# Substitutions in a minibinder against a DUF3828 protein

The surface this binder covers is made largely of loops and strands, with exposed hydrophobic side chains set among acidic ones. It belongs to a DUF3828 domain-containing protein from Hyphomicrobiales.

Target sequence: MIMRIATRVQFTMAGLLAFSVTLARAAEPSPEAPIREAYAITIRQLAGSGARPVAAPWQPPNRDKLMSRSLAALFARDELFQTESGDMGHVGADPFLSGQDGEIKNLKVTVSEKPANGKALVTAAFRSFGQPISVRFRMVEENGAWKIDDIVNRVDGKDYPIRAELSQPYECGSFMKKPCKR

The starting binder is a helical protein of 92 residues: QDPEAERALREMKRELKKALRKYRRAMREAAENGASESELREIFGEFQKELFEIRQKFFFEHPSPSALNADAREAFAAYQAEARRELQRYLQ

Computed backbone of the complex, before any changes:
């Protein structure tokens, strides 16, 4: 005589499988957020003690995340020149520092021109070895994300946009169809 | 060779040398007067700002990375390294 015990577990969820779409409060796209991220990277670079080098904001993988497509392409071209020539490119100082060396004290990042037509202006202000530094960023919106489109350093009442510097010609390289001597 | 560009490079190097001499004098005087670490770093910061100004002005006039511009960039790196070594010496 074989006794069979059949246990049926019925799981019934009565009436409450509505997806609760909690409207996640959309954080408004923030044109200053990529700038804060770039300066977090720069601060890590300046700390300089890690086992791996920290990629600059204008280097992979940060470049494509932080910069507009066209600005990223300009930095990529400068990187290619450096690789092919063995020389420094047009980027001869850190544009986030307005200098070849620096420190970042009391960083303040503000939107200095409100977003309009997919563009904004963001200013980073800080102290570097006691000196007040101010860097302006022209921001563009690409596919719902704010990107750095230009970096403007001001010296002696003149603006030095990195786009203008990076758009200058190269004397050799594959895009100049002239091999570099190493 | 472009003689105007070579002259501009020499003038820029003279500006760098003058800036470094000013920096060295300021550091020496501050150290002799018992300047704090913060005060010495501020003198270094003034040199950093002046160095960047000289860099931006020079490369505005000579927009192409060339052998001449590579020589200019090496000079900036050398003056930067010297200024850093001098700061470190005074902070010890």
């Amino acid at each position: 005589m074989i006794m069979r015990i059949a246990t049926r577990v019925q799981f019934t969820m009565a009436g409450l499988l509505a997806f609760s779409v909690t409207l996640a409060r959309a954080a408004e796209p923030s044109p200053e957020a990529p700038i804060r991220e770039a300066y977090a990277i720069t601060i890590r670079q300046l700390a300089g003690s890690g086992a791996r080098p920290v990629a600059a904001p204008w280097q992979p993988p940060n470049r494509d995340k932080l910069m507009s497509r066209s600005l990223a392409a300009l930095f990529a071209r400068d990187e290619l020149f450096q690789t092919e020539s063995g020389d420094m490119g047009h980027v001869g100082a850190d544009p986030f520092l307005s200098g070849q060396d620096g420190e970042i004290k009391n960083l303040k990042v503000t939107v200095s021109e409100k977003p309009a037509n997919g563009k904004a202006l963001v200013t980073a202000a800080f102290r570097s070895f006691g000196q007040p530094i101010s860097v302006r960023f022209r921001m563009v919106e690409e596919n719902g994300a704010w990107k750095i489109d230009d970096i403007v350093n001001r010296v002696d009442g003149k603006d030095y946009p990195i786009r203008a510097e990076l758009s200058q010609p190269y004397e050799c390289g594959s895009f100049m169809k002239k091999p570099c001597k190493r | 060779q472009d003689p105007e560009a070579e002259r501009a490079l020499r003038e820029m190097k003279r500006e760098l040398k003058k800036a470094l001499r000013k920096y060295r004098r300021a550091m020496r005087e501050a150290a002799e007067n018992g300047a704090s670490e913060s005060e010495l770093r501020e003198i270094f910061g003034e040199f950093q700002k002046e160095l960047f100004e000289i860099r931006q002005k020079f490369f505005f006039e000579h927009p192409s990375p060339s052998a001449l511009n590579a020589d200019a960039r090496e000079a900036f790196a050398a003056y930067q390294a010297e200024a850093r070594r001098e700061l470190q010496r005074y902070l010890q």

Every structure and outcome here is computed, so each effect on binding is a model's plausible estimate and not a measurement. Each trial makes one substitution in the parent sequence, meaning the best design so far.

## Trial 1: E53D

Glu53, on the binder's second helix, rests against target Val155. Would you expect E53D to loosen the binder's hold?

Result: Yes, the predicted hold loosens. Asp53 still touches Val155, but binder Phe52 no longer does. The shorter side chain puts its negative charge near target Asp156, so repulsion is a likely cause.

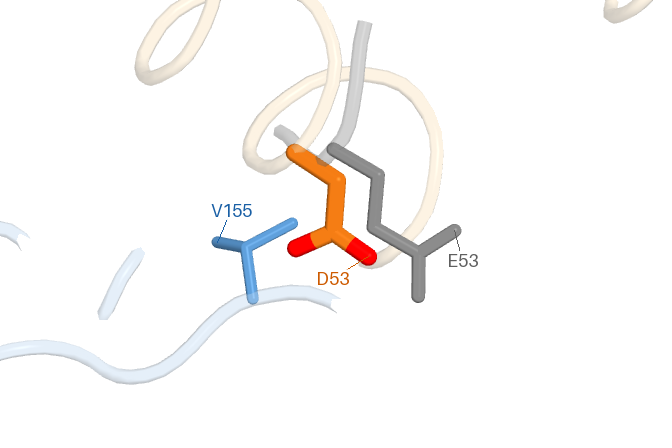
E53D beside Val155, with the old side chain gray, the new one orange and target residues blue. Each close-up shows one of several predicted models, with close polar atoms joined by dashes; the discussion ignores those that don't recur across predictions.

## Trial 2: F44L

Phe44, also on helix 2, lies against target Phe129. Is the F44L variant predicted to bind more strongly?

Result: No, it appears to bind more weakly. Leu44 hardly reaches Phe129, which suggests that this position needs the length and flat face of an aromatic ring.

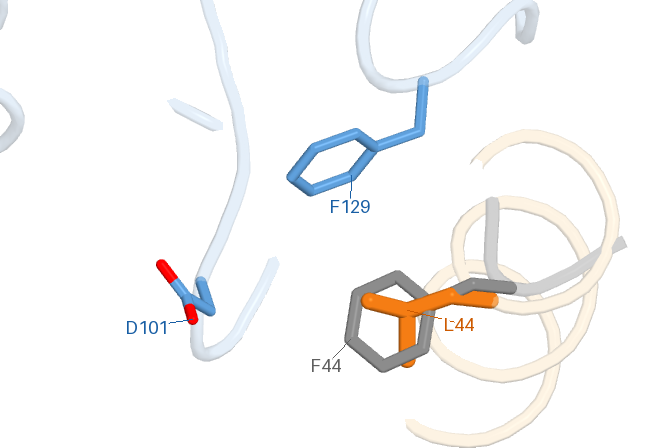
F44L with target Asp101 and Phe129.

## Trial 3: P63H

Pro63, in a binder loop, only grazes target Gln168. Does P63H enhance affinity over the parent sequence?

Result: No, predicted affinity is comparable. His63 finds no lasting partner, so an already marginal position probably has little to lose.

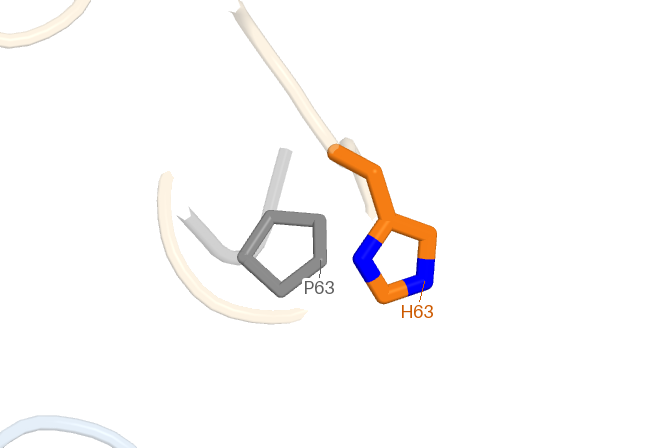
P63H, with the old binder overlaid on the new pose and no target residue near enough to draw.

## Trial 4: F52H

From helix 2, Phe52 nestles among target Ala93, Ser98, Gly99, Asn153 and Val155. Should we expect F52H to loosen the hold?

Result: Yes, it loosens in the model. His52 hydrogen-bonds to the Ser98 backbone but touches only Ser98 and Gly99, and binder Arg55 loses its hydrogen bond to the backbone of target His90. A smaller, polar ring apparently cannot replace the broad hydrophobic contact.

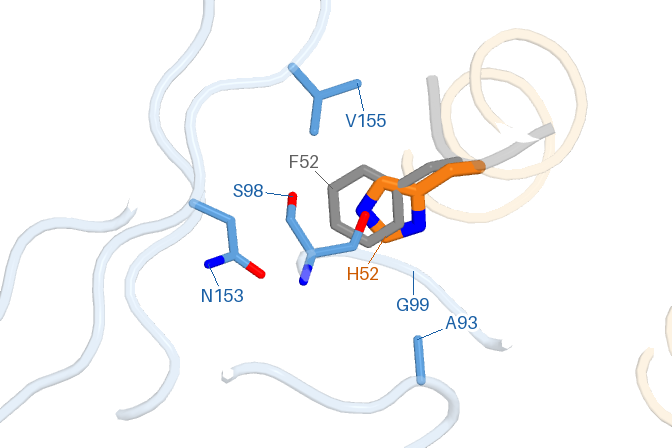
F52H among target Ala93, Ser98, Gly99, Asn153 and Val155.

## Trial 5: Q48Y

Gln48, on helix 2, just brushes target Asp101. Is the Q48Y variant predicted to bind more strongly?

Result: No, it appears weaker. Tyr48 lies against both Asp101 and Phe129 of the target, so the contacts do not explain the decline. The rigid ring may be an awkward fit.

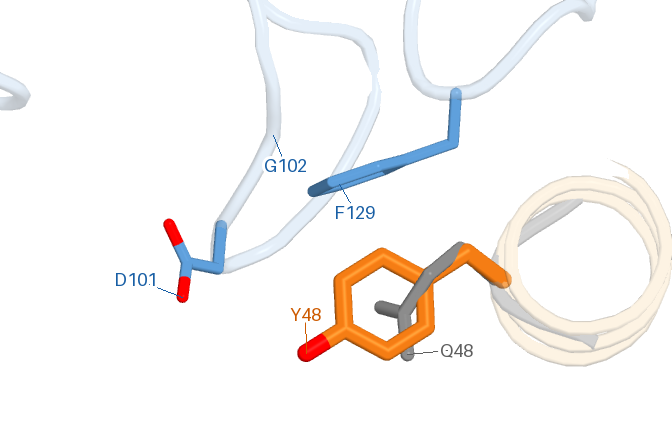
Q48Y with target Asp101, Gly102 and Phe129.

## Trial 6: Q80E

Gln80, on helix 3, touches target Gln100 and hydrogen-bonds to Asp101. Does Q80E improve on the affinity of the parent sequence?

Result: No, predicted affinity is diminished. Both contacts disappear. Glutamate has nearly the same shape but lacks the amide's hydrogen-bond donor, and its charge probably repels Asp101.

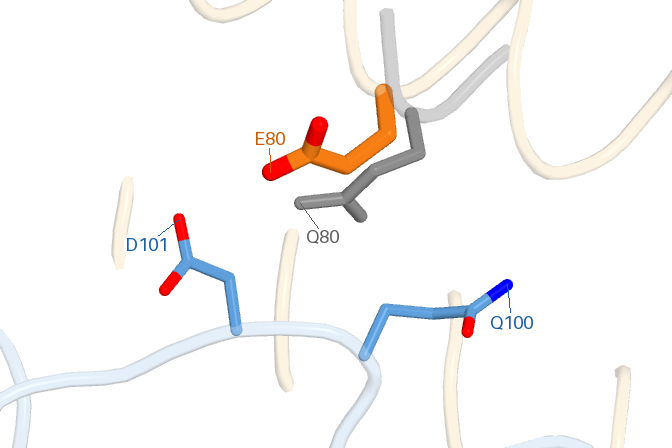
Q80E with target Gln100 and Asp101.

## Trial 7: E46R

Glu46, on helix 2, makes only glancing contact with target Gln131. Would you expect E46R to loosen the hold?

Result: No, the predicted hold tightens, and this variant becomes the parent sequence. Arg46 settles against Gln131, while binder Phe60 and Ser66 gain contacts with target Ala164 and Glu171. Those two gains also occur in variants that fare no better, so the likelier reason is a charge reversal that suits an acidic surface.

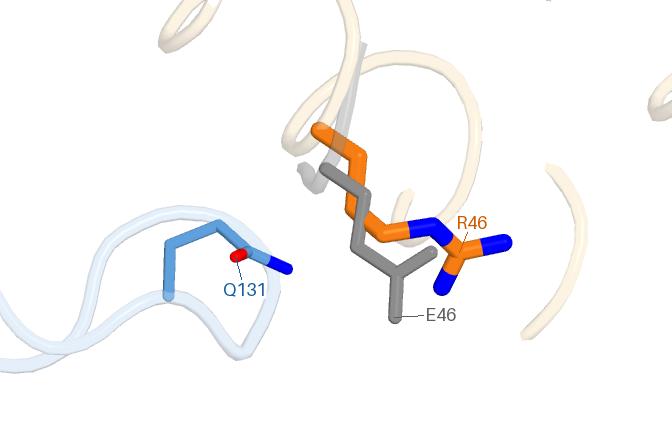
E46R beside target Gln131.

## Trial 8: E53K

In the new parent sequence, Glu53 touches target Val155 and sits near the like charge of Asp156. Is the E53K variant predicted to bind more strongly?

Result: Yes, it appears stronger, and E53K is carried forward with E46R. Lys53 keeps the Val155 contact and forms a salt bridge with Asp156, although binder Arg73 loses one with target Glu171. Taken with E53D, this suggests that position 53 responds to the charge of Asp156.

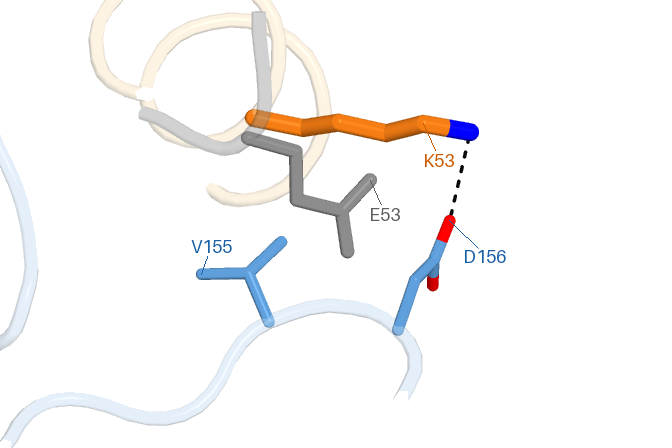
E53K with target Val155 and Asp156.

## Trial 9: S66P

Ser66, in the loop before helix 3, hydrogen-bonds through its backbone to target Glu171. Does S66P enhance affinity over the parent sequence?

Result: No, computed affinity is comparable, and the substitution is not kept. Proline has no backbone NH to donate and simply rests against Glu171. Binder Arg73 regains its salt bridge there while Gln80 loses its hydrogen bond to target Asp101, so gains and losses may cancel.

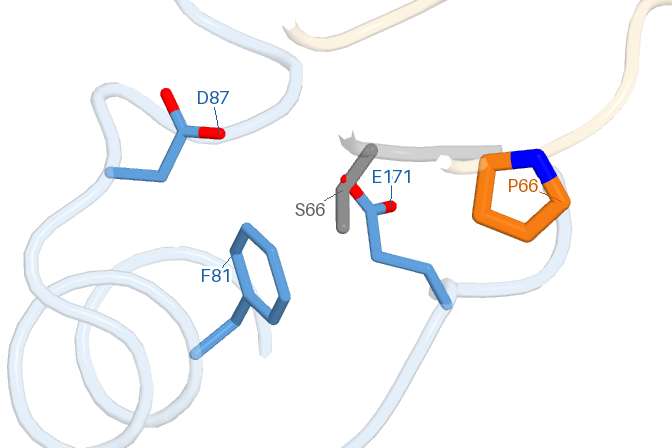
S66P with target Phe81, Asp87 and Glu171.

## Trial 10: A67I

Ala67, at the start of helix 3, now only skims target Glu171. Would you expect A67I to loosen the hold?

Result: No, the predicted hold is essentially unchanged. Ile67 makes no persistent contact, so its added bulk presumably has nothing to engage.

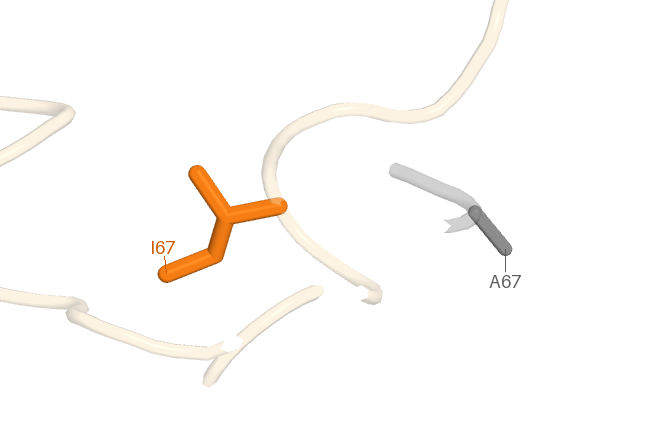
A67I, with the old binder overlaid on the new pose and no target residue near enough to draw.

## Trial 11: Q56Y

Gln56, on helix 2, leans on target Tyr160. Is the Q56Y variant predicted to bind more strongly?

Result: No, it appears to bind much more weakly. Tyr56 touches target Asn153 as well as Tyr160, but binder Lys49, Arg55 and Pro65 lose contacts with target Ile133, Ala93 and Glu171, respectively. Such scattered losses suggest that the ring nudges the binder out of position.

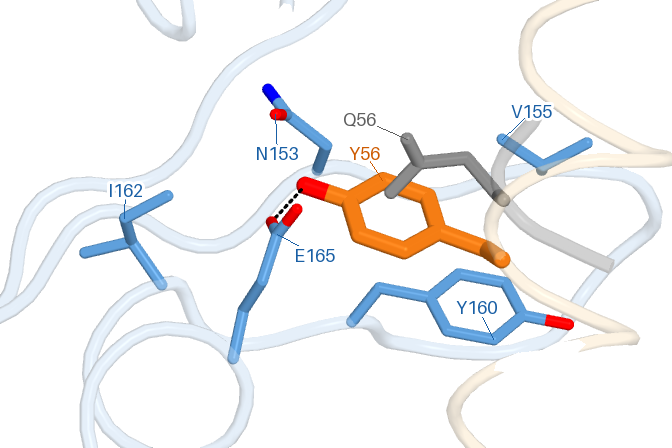
Q56Y among target Asn153, Val155, Tyr160, Ile162 and Glu165.

## Trial 12: F44Y

Binder Phe44 still lies against target Phe129. Does F44Y raise affinity above that of the parent sequence?

Result: Yes, predicted affinity is enhanced, and F44Y joins the parent sequence. Tyr44 keeps the ring contact that leucine largely gave up and adds a hydrogen bond to target Asp101. That bond, presumably from the hydroxyl, seems to outweigh the contacts lost by binder Lys49 and Pro65.

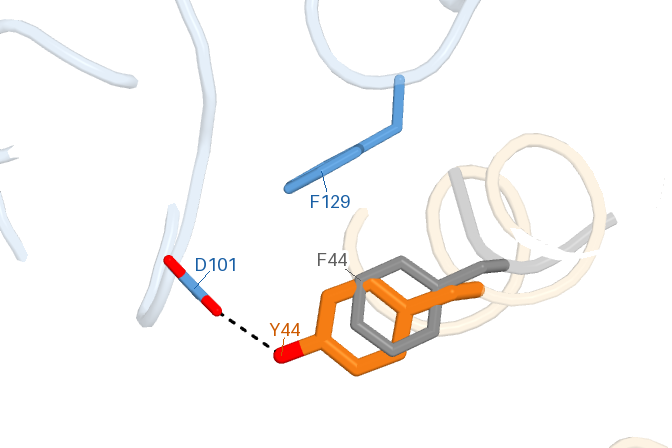
F44Y with target Asp101 and Phe129.

## Trial 13: R46K

In the current parent sequence, Arg46 only grazes target Gln131. Should we expect R46K to loosen the hold?

Result: No, the modelled hold is about the same, and arginine stays. Lys46 touches Gln131 just as lightly. This supports the idea that charge matters more here than a particular fit.

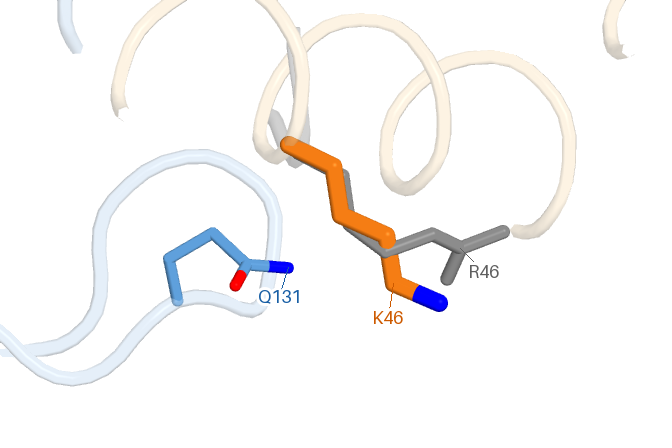
R46K beside target Gln131.

## Trial 14: G45Y

Gly45, on helix 2, lightly touches target Ser128, Phe129 and Gln131. Is the G45Y variant predicted to bind more strongly?

Result: No, it appears far weaker. Tyr45 reaches target Asp101, Gly102 and Phe129, but binder Tyr44 loses Phe129 and Gln48 loses Asp101. The large ring seems to displace its neighbours where glycine lets the helix sit close.

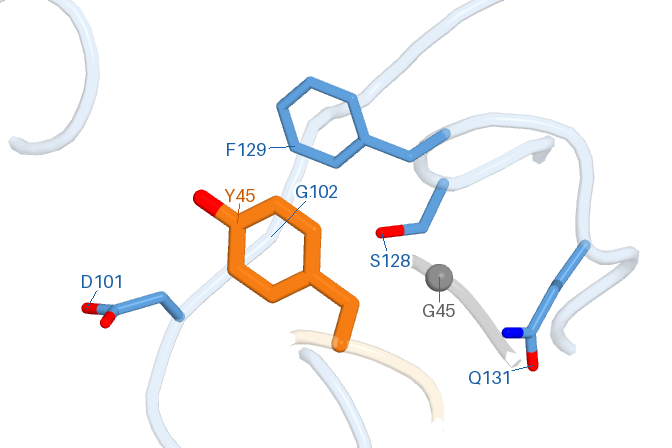
G45Y among target Asp101, Gly102, Ser128, Phe129 and Gln131.

## Trial 15: Q48L

Binder Gln48 now rests on target Asp101 and hydrogen-bonds to its backbone. Does Q48L enhance affinity over the parent sequence?

Result: No, predicted affinity is comparable, and glutamine stays. Leu48 gives up the hydrogen bond but touches target Asp101 and Phe129, and binder Arg41 gains a salt bridge with target Glu103, perhaps an even trade. Leucine may fit more easily than tyrosine, though the two were tried in different parent sequences.

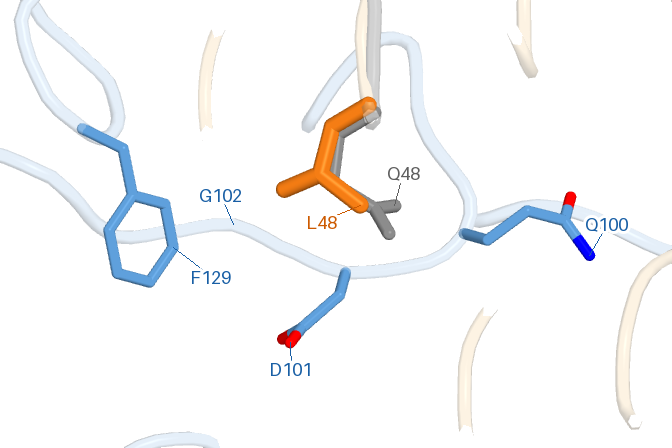
Q48L with target Gln100, Asp101, Gly102 and Phe129.

## The overall best design

The best design carries F44Y, E46R and E53K, and is predicted to bind far better than the starting binder, with a confidently modelled interface.

Its sequence is: QDPEAERALREMKRELKKALRKYRRAMREAAENGASESELREIYGRFQKELFKIRQKFFFEHPSPSALNADAREAFAAYQAEARRELQRYLQ

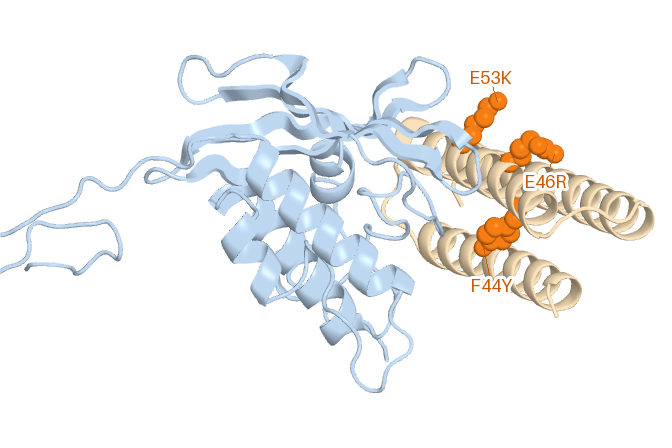
The final complex, with the target pale blue, the binder pale orange and the side chains that differ from the start as orange spheres.

## What this target wants from a binder

The predictions favor an interface carried by helix 2, with aromatic side chains at two positions. Binder Phe52 covers the patch from target Ala93 to Val155, while Tyr44 meets target Phe129 and hydrogen-bonds to Asp101. Leucine at 44 and histidine at 52 both fall short.

They also favor positive charge: lysine at binder position 53, facing target Asp156, and arginine or lysine at 46. In the final model, binder Arg55 pairs with target Glu165, Arg73 with Asp87 and Glu171, and Arg84 with Asp101. Binder Phe60 lies on target Tyr160, and Glu61 pairs with Lys158. These five binder positions were never varied.

The predictions argue against acidic residues at binder positions 53 and 80, and against tyrosine at 48 and especially at 45 and 56. They favor keeping Gly45, Gln56 and Gln80, with glutamine or leucine at 48. The substitutions tried at 63, 66 and 67 make little predicted difference. On this surface, a new contact appears most useful when it preserves the ones its neighbours already make.